Side-chain replacements in an antibody Fv against baseplate protein GpW

The surface covered by the binder consisted of a helix, the loop leading into it and a neighbouring stretch of strand. It belonged to GpW, a baseplate assembly protein from a prophage of Enterobacterales. All structures and binding outcomes here were computed predictions, and none had experimental support.

Target sequence: MSTGYTGMNHAGYGTLTDIDHLNQSITDIILTPEGSRVMRREYGSNLPALLDSPANEITRLRCMSAAVIAITRWEPRVAINSVDLTWRNNGSAVLSMSYLIVSTMQSASISVDIQGGKDADN

Starting Fv: VH: QVQLLESGGKLVKPGGSLRLSCAASGFTFSDYNMIWIRQAPGKGLEWISYINSNGILDIYADSLMGRFTISRDNAKNSLYLQMNSLRTEDTAVYYCARVESLYRGGRVTSYIADHWGQGTLVTVSS VL: DIVMTQSPLSLPVTPGEPASISCRSSQSLVTSDGDNSLEWYLQKPGQSPQLLIYLASNRASGVPDRFSGSGSGTDFTLKISRVEAEDAGVYYCMQMYKVPITFGGGTKVEIK

In silico complex, binder last:
Amino acid sequence: MSTGYTGMNHAGYGTLTDIDHLNQSITDIILTPEGSRVMRREYGSNLPALLDSPANEITRLRCMSAAVIAITRWEPRVAINSVDLTWRNNGSAVLSMSYLIVSTMQSASISVDIQGGKDADN
Amino acid sequence: QVQLLESGGKLVKPGGSLRLSCAASGFTFSDYNMIWIRQAPGKGLEWISYINSNGILDIYADSLMGRFTISRDNAKNSLYLQMNSLRTEDTAVYYCARVESLYRGGRVTSYIADHWGQGTLVTVSS
Amino acid sequence: DIVMTQSPLSLPVTPGEPASISCRSSQSLVTSDGDNSLEWYLQKPGQSPQLLIYLASNRASGVPDRFSGSGSGTDFTLKISRVEAEDAGVYYCMQMYKVPITFGGGTKVEIK
Repeated sequence: MSTGYTGMNHAGYGTLTDIDHLNQSITDIILTPEGSRVMRREYGSNLPALLDSPANEITRLRCMSAAVIAITRWEPRVAINSVDLTWRNNGSAVLSMSYLIVSTMQSASISVDIQGGKDADN
Repeated sequence: QVQLLESGGKLVKPGGSLRLSCAASGFTFSDYNMIWIRQAPGKGLEWISYINSNGILDIYADSLMGRFTISRDNAKNSLYLQMNSLRTEDTAVYYCARVESLYRGGRVTSYIADHWGQGTLVTVSS
Repeated sequence: DIVMTQSPLSLPVTPGEPASISCRSSQSLVTSDGDNSLEWYLQKPGQSPQLLIYLASNRASGVPDRFSGSGSGTDFTLKISRVEAEDAGVYYCMQMYKVPITFGGGTKVEIK
């Protein structure tokens, strides 16, 4: 899939319904373990696997970095402003992200609940 | 009967904070996206913020400069607007509105704001 | 941003006469499915806005058939075939097609 830079005037997003689909794409990238897709083994993020690690500051920084890398790679329609990760009592996490939609310069924020990747054998 | 009831509007000083609530009844709140709109006295309508039905996505008008936060609690059928660093220009009646999704072939193709609350007045003055 | 421009700003109307309100958008409001993503609202004095027309031409539930919407692309019209006293208020067009969500400046309909 080509990036969106060339021909950005023709990018198929900027509508409110497309922004909701964009949110779903970002969520899917974050929650899909790398290597779990038969057709695109590189697709996804390392966040589910990282949540198997202890819930400490090193792991938090690694998760935030993994989110930025995955979104930058797989979702060219956004420019990330900030990322934060908050641990929950059960070892899961909430990833919060603010971003700009490149075509419209509109700001948006998401919060995604992330479960560890132990269940993602395939 | 779809009902939306805003509350929490009052007089606050510039620089202050205020949290508005919107109580929903008569429909399955968790199925609907929601928006906040405001109307300064004697003026037109201005969109403030949007939140999707599961609360994962929130979007804001640029003029808010990060001072407002939309949120929802689907278990309590409630929508919220946290307003910080209030300015006199924020004086307005604040409305919540329900966003209905319109479908073609099982996918959402359009949104409409089909029901509005009665509004709550926020006054920001010394 | 999609700028919504209404005309006229004020519309005095004799009861029983027709009224026509124009809304123009700075960009096309046609979706990929061919729908015109434009809504009309009425705000009666002292009340919140209420939906009249959605997708340019569909009447909302409970709206009298004297209200009709038409137009496409960037030019839209709300018509009231026979104005009644209860139709007084400010009419707004609105688009939720693109972010930011935007409204027209309003048309005040006064009954004379």

Binder residues carry the prefix HC (heavy chain) or LC (light chain), and unprefixed residues belong to the target. Numbering is sequential along each chain and follows no antibody scheme.

In the starting model, HC Tyr50 and HC Tyr111 hydrogen-bonded to Asp20 on the helix and lay against Leu16, while HC Leu57, HC Ile59 and LC Val99 gathered around Ile19. In CDR-H2, the backbones of HC Ile56 and HC Asp58 paired with the target strand at Ser111 and Ser109. CDR-L3 covered Thr15 and Leu16. Each mutant was built on and compared with the best design so far, called the incumbent.

Swapped into the starting design, HC Asp58 to Gln greatly boosted predicted binding. Both residues made the same backbone hydrogen bond with Ser109 and rested against it, so the contacts did not explain the gain. One possibility was that a neutral amide cost less to shield from water beside the strand than a charged carboxylate. This mutant became the incumbent.

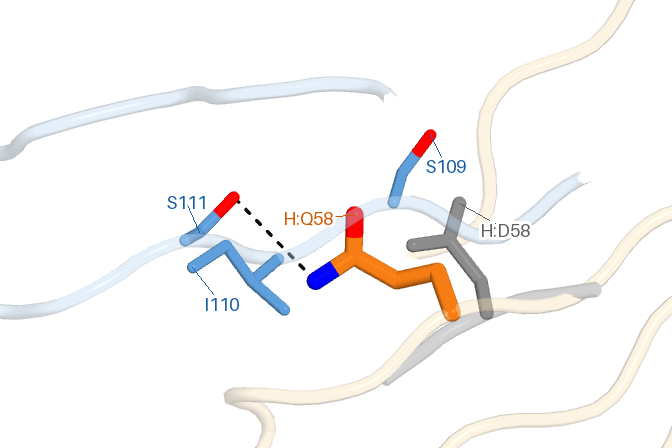
HC Asp58 to Gln, with the old side chain in gray, the new one in orange and target Ser109, Ile110 and Ser111 in blue. The close-ups each come from a single predicted structure, whose polar contacts are dashed; some don't hold up in repeat predictions, and the text doesn't count them.

The mutant with HC Ile56 to Thr and HC Leu102 to Gly was noted as a better predicted binder. HC Thr56 kept the backbone bond with Ser111 and traded packing against Ile110 for a hydrogen bond to Asn23, thereby linking strand and helix. HC position 102 had no lasting target contact before or after. The new polar bond seemed the likelier cause, although the replacements were not separated. Both were carried forward.

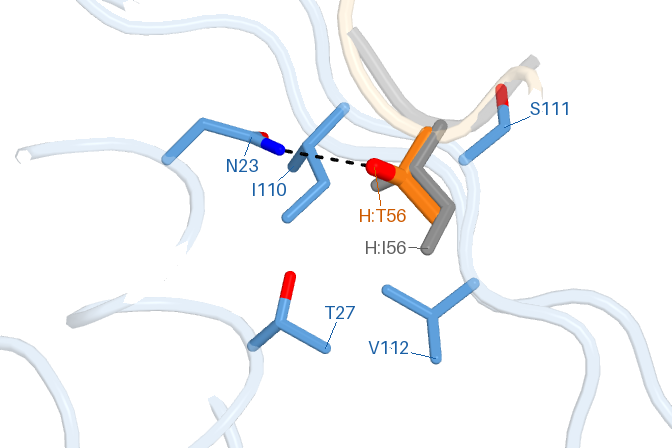
HC Ile56 to Thr among target Asn23, Thr27, Ile110, Ser111 and Val112.

Given HC Ser101 to Gly, predicted binding stayed about level. Neither residue at this CDR-H3 position engaged the target consistently, so removing the hydroxyl apparently cost the interface little. The incumbent stood.

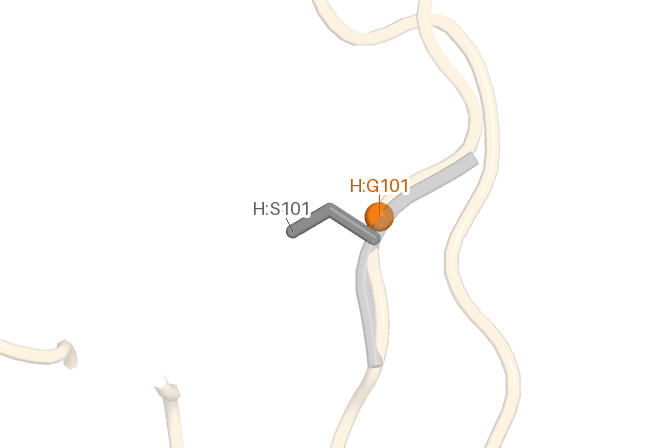
HC Ser101 to Gly, with no target residue near enough to be drawn.

Versus the incumbent, the mutant with HC Val108 to Leu and LC Ser32 to Phe was predicted to be about as good a binder. HC Val108 had only grazed Thr17 and His21, and the longer leucine settled against Thr17. LC position 32 found no stable partner with either side chain. Extra hydrophobic bulk at the rim brought no evident benefit, and neither replacement was kept.

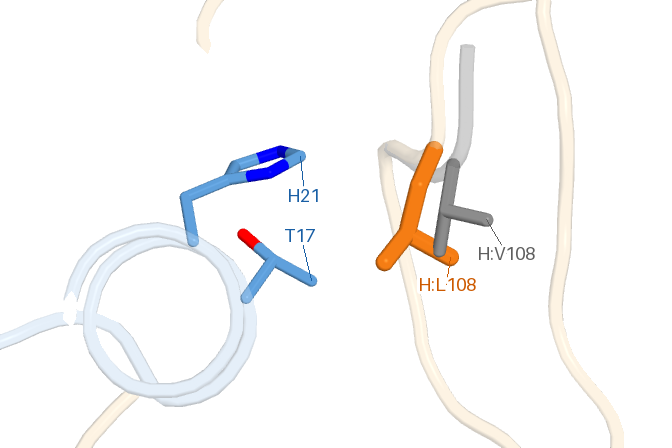
HC Val108 to Leu beside target Thr17 and His21.

With HC Leu57 to Ile and LC Tyr97 to Met present, the binder's hold was expected to loosen sharply. HC Leu57 had fitted against Ile19, Asp20 and Asn23, while LC Tyr97 had covered Thr15 and bonded to the Leu16 backbone. The mutant could not be placed reliably on the target, leaving no new contacts to read. Branching nearer the backbone in isoleucine, or loss of the aromatic ring, might have spoiled the fit. The pair was dropped.

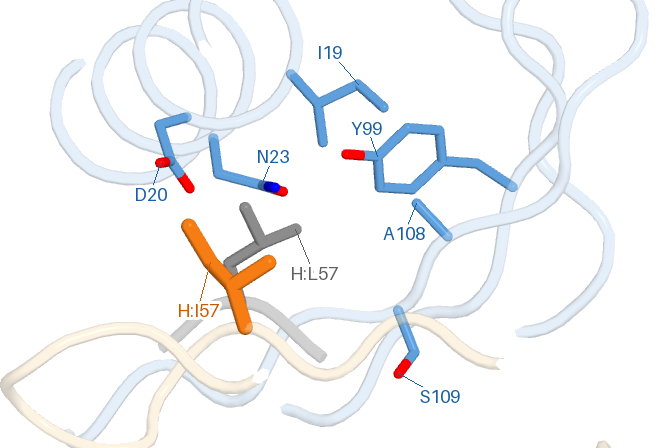
HC Leu57 to Ile with target Ile19, Asp20, Asn23 and nearby strand residues.

My read on HC Glu100 to Arg, HC Val108 to Pro and LC Lys98 to Tyr was a gain in predicted affinity. LC Lys98 had lain against Gly14 and Thr15, whereas the tyrosine lay against Tyr13 and Thr15. Backbone hydrogen bonds appeared from LC Asp1 to Tyr13 and from LC Val99 to Gln106, the latter in place of a packing contact. Neither new HC residue held a steady contact. An aromatic ring plausibly suited Tyr13 better than a flexible, charged chain, but indirect effects through CDR-H3 could not be excluded. All three replacements entered the incumbent.

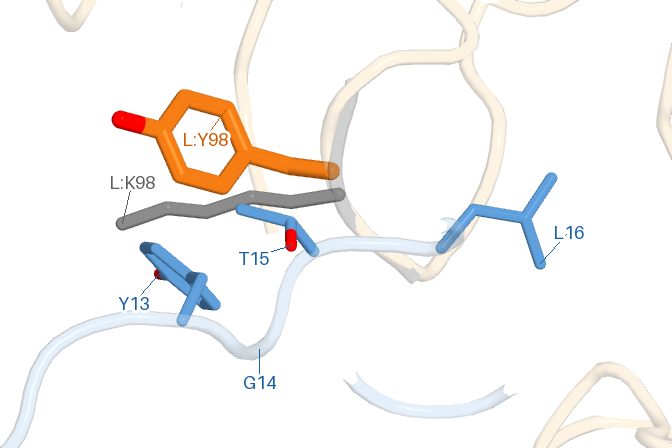
LC Lys98 to Tyr alongside target Tyr13, Gly14, Thr15 and Leu16.

Introduced into the incumbent, HC Gly55 to Phe, HC Thr56 to Gln and LC Pro100 to Asp severely impaired modelled binding. Previously, HC Gly55 had brushed Ser111, HC Thr56 had bonded to Asn23 and Ser111, and LC Pro100 had lightly touched Gln106. No dependable arrangement of the complex emerged. Replacing glycine or proline can reshape a loop, and larger side chains might have crowded the strand pairing, but no single replacement could be blamed. None was retained.

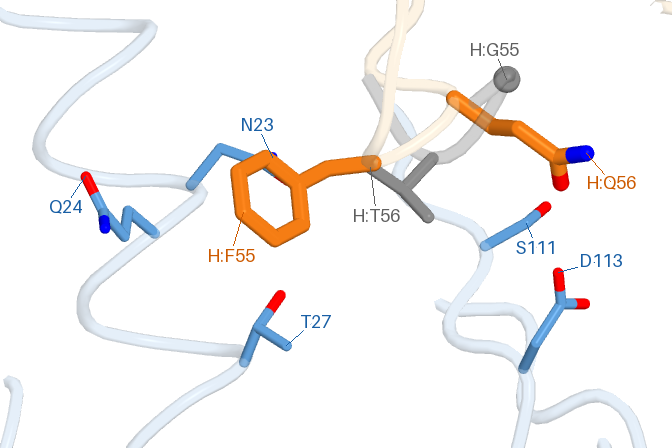
HC Thr56 to Gln and HC Gly55 to Phe near target Asn23, Gln24, Thr27, Ser111 and Asp113.

The combination of HC Tyr50 to Arg, HC Thr56 to Gly and LC Tyr97 to His went down as a worse predicted binder. HC Arg50 stayed against Leu16 and formed a salt bridge with Asp20 in place of the tyrosine's hydrogen bond. HC Gly56 kept the strand pairing but lost the Asn23 bond, and LC His97 preserved its predecessor's contacts. Packing of HC Ile59 on Ile19 and of HC Tyr111 on Asp20 also disappeared. The salt bridge apparently did not make up for a looser fit along the helix, and the incumbent remained.

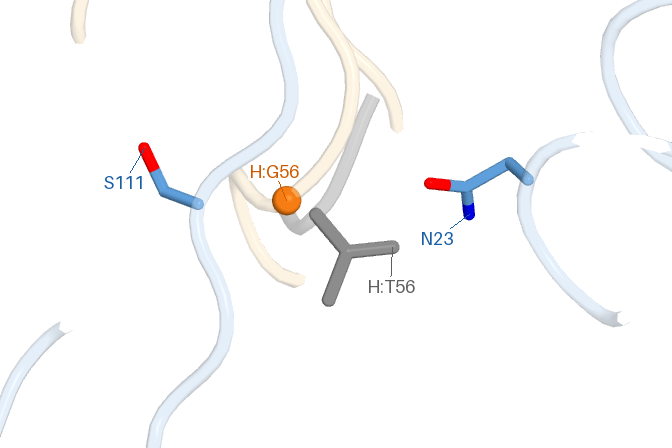
HC Thr56 to Gly with target Asn23 and Ser111.

Given HC Thr56 to Leu and HC Tyr111 to Leu, computed binding dropped steeply. HC Leu56 retained only the backbone bond with Ser111, having no hydroxyl to offer Asn23. HC Leu111 still reached Leu16 but lost Thr17 and Asp20. The unchanged HC Tyr50 also let go of Asp20, which suggested that the tyrosines supported each other around this carboxylate. The mutant was set aside.

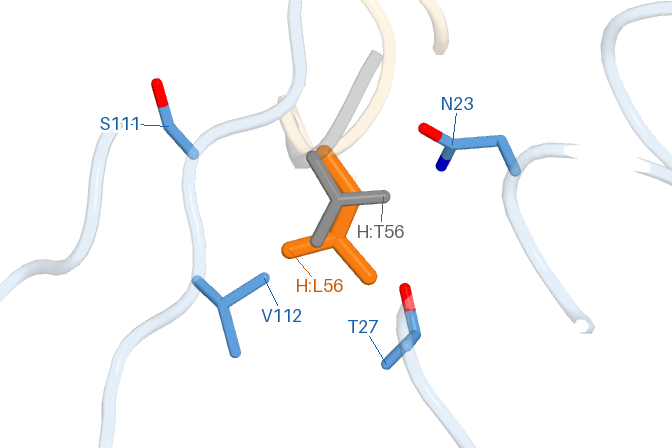
HC Thr56 to Leu near target Asn23, Thr27, Ser111 and Val112.

Against the incumbent, the mutant with HC Tyr50 to Arg and HC Tyr111 to Glu was predicted to be much the weaker binder. HC Arg50 again formed a salt bridge with Asp20, but HC Glu111 put a negative charge near that same carboxylate and gave up the tyrosine's packing and hydrogen bond. HC Ile59 shifted from Ile19 to Ala108, and LC Asp1 lost its bond to Tyr13. Repulsion and lost aromatic cover probably both contributed. Neither replacement was adopted.

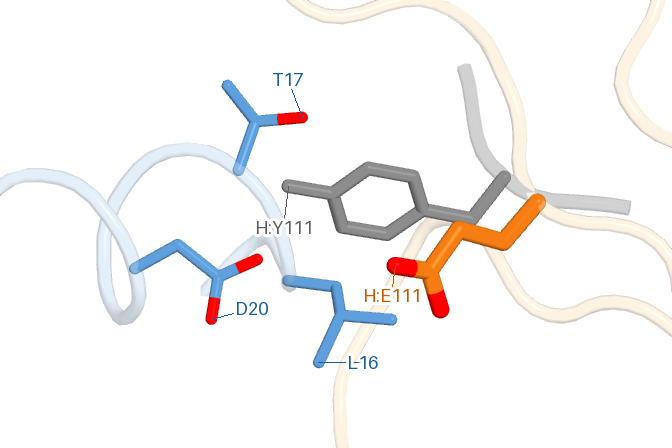
HC Tyr111 to Glu beside target Leu16, Thr17 and Asp20.

Once HC Gln58 to Glu, HC Tyr111 to Leu and LC Tyr97 to Trp were in place, the predicted grip loosened greatly. The original residues had engaged the strand, helix and loop, and the mutant's position was too uncertain to show which contacts survived. It restored a negative charge at HC position 58 and again removed a hydroxyl from beside Asp20. Both were plausible liabilities, though neither could be separated from the bulkier LC Trp97. The incumbent was unchanged.

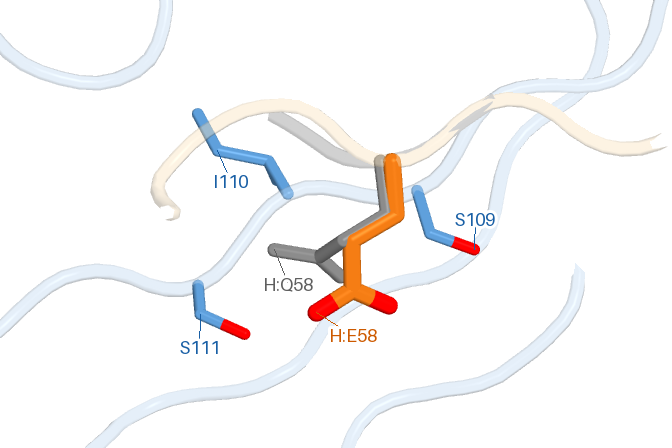
HC Gln58 to Glu alongside target Ser109, Ile110 and Ser111.

I read HC Asn33 to Val with HC Ile59 to Tyr as a large loss in predicted affinity. HC Asn33 had made only glancing contact with Asp20, and HC Ile59 had rested on Ile19. With no trustworthy model of the new complex, the cause stayed open. The tyrosine might have been too large for the space by Ile19, or the valine too nonpolar a neighbour for Asp20. Both were discarded.

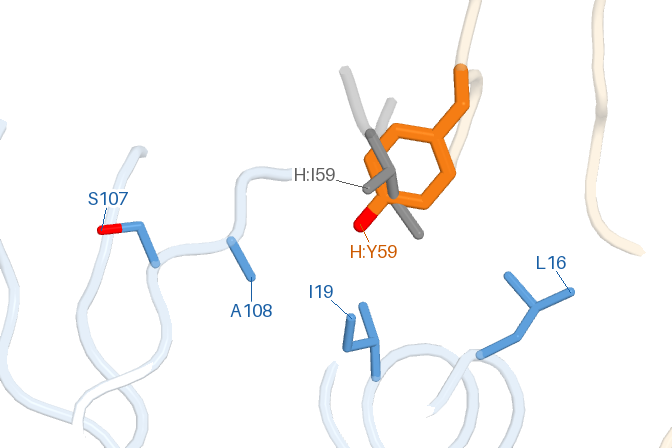
HC Ile59 to Tyr among target Leu16, Ile19, Ser107 and Ala108.

Placed alone in the incumbent, HC Leu57 to Thr strongly impaired predicted binding. The threonine formed hydrogen bonds to Asp20 and Asn23 but lost the leucine's packing against Ile19 and Asn23, and HC Thr56 lost its own bond to Asn23. New polar bonds thus seemed a poor exchange for well-fitted hydrophobic contact. Isoleucine, tried here earlier as part of a pair, shares threonine's beta branching, so leucine's shape may have mattered too. HC Leu57 stayed.

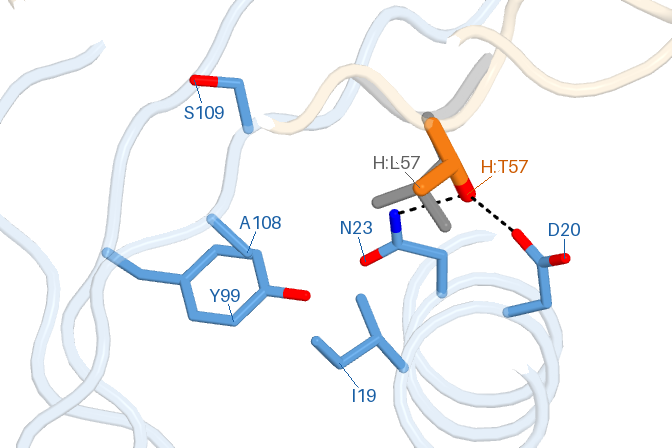
HC Leu57 to Thr with target Ile19, Asp20, Asn23, Tyr99, Ala108 and Ser109.

The mutant with HC Thr56 to Ile, HC Gln58 to Ala and LC Tyr98 to Lys was marked as a worse predicted binder. HC Ile56 regained Ile110 at the expense of the Asn23 bond, and HC Ala58 kept its backbone bond but no longer packed against Ser109. LC Lys98 lost Tyr13, and the bonds from LC Asp1 to Tyr13 and LC Val99 to Gly14 vanished, although LC Val99 recovered its packing on Gln106. This supported the joint value of the three replaced side chains without ranking them, and the incumbent was kept.

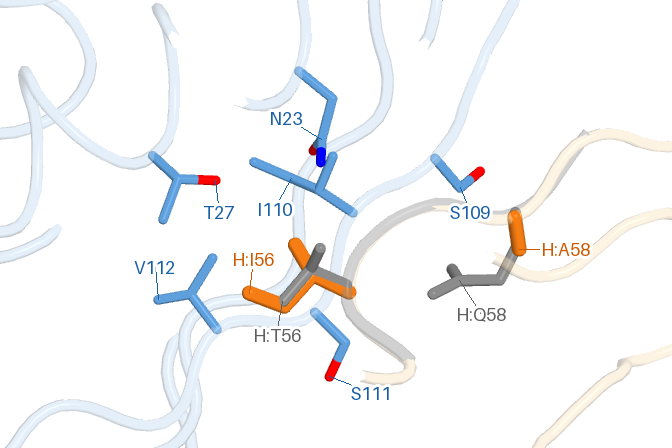
HC Thr56 to Ile and HC Gln58 to Ala with target Asn23, Thr27 and Ser109 through Val112.

The best design overall carried HC Ile56 to Thr, HC Asp58 to Gln, HC Glu100 to Arg, HC Leu102 to Gly, HC Val108 to Pro and LC Lys98 to Tyr. It was predicted to bind far better than the start, and its interface was modelled with confidence.

Final Fv: VH: QVQLLESGGKLVKPGGSLRLSCAASGFTFSDYNMIWIRQAPGKGLEWISYINSNGTLQIYADSLMGRFTISRDNAKNSLYLQMNSLRTEDTAVYYCARVRSGYRGGRPTSYIADHWGQGTLVTVSS VL: DIVMTQSPLSLPVTPGEPASISCRSSQSLVTSDGDNSLEWYLQKPGQSPQLLIYLASNRASGVPDRFSGSGSGTDFTLKISRVEAEDAGVYYCMQMYYVPITFGGGTKVEIK

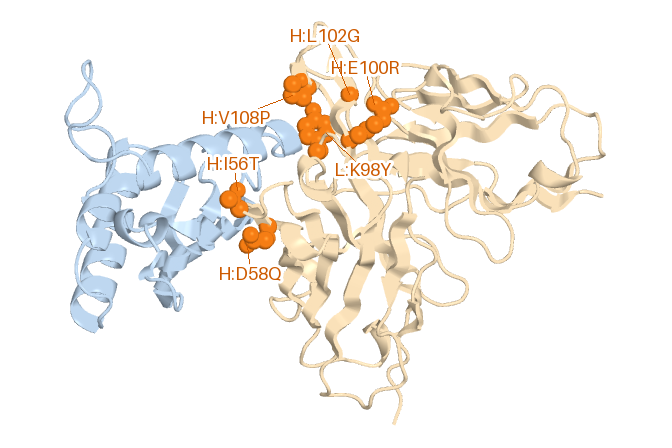
The whole final complex, with the target in pale blue, the binder in pale orange and side chains that differ from the start as orange spheres.

Along the helix, the predictions favored tyrosines at HC positions 50 and 111, which covered Leu16 while bonding to Asp20, and aliphatic side chains around Ile19 from HC Leu57, HC Ile59 and LC Val99. Along the strand, they favored backbone pairing with a neutral glutamine at HC position 58 and, on less direct evidence, a small hydroxyl-bearing residue at HC position 56 to reach Asn23. At the loop, they favored designs with tyrosines at LC positions 97 and 98 against Thr15 and Tyr13. Of these preferences, only HC Leu57 and HC Gln58 rested on single replacements. The predictions argued against acidic side chains beside Asp20 or Ser109, larger residues at HC positions 55, 56 and 59, and giving up close hydrophobic packing for an extra hydrogen bond or salt bridge.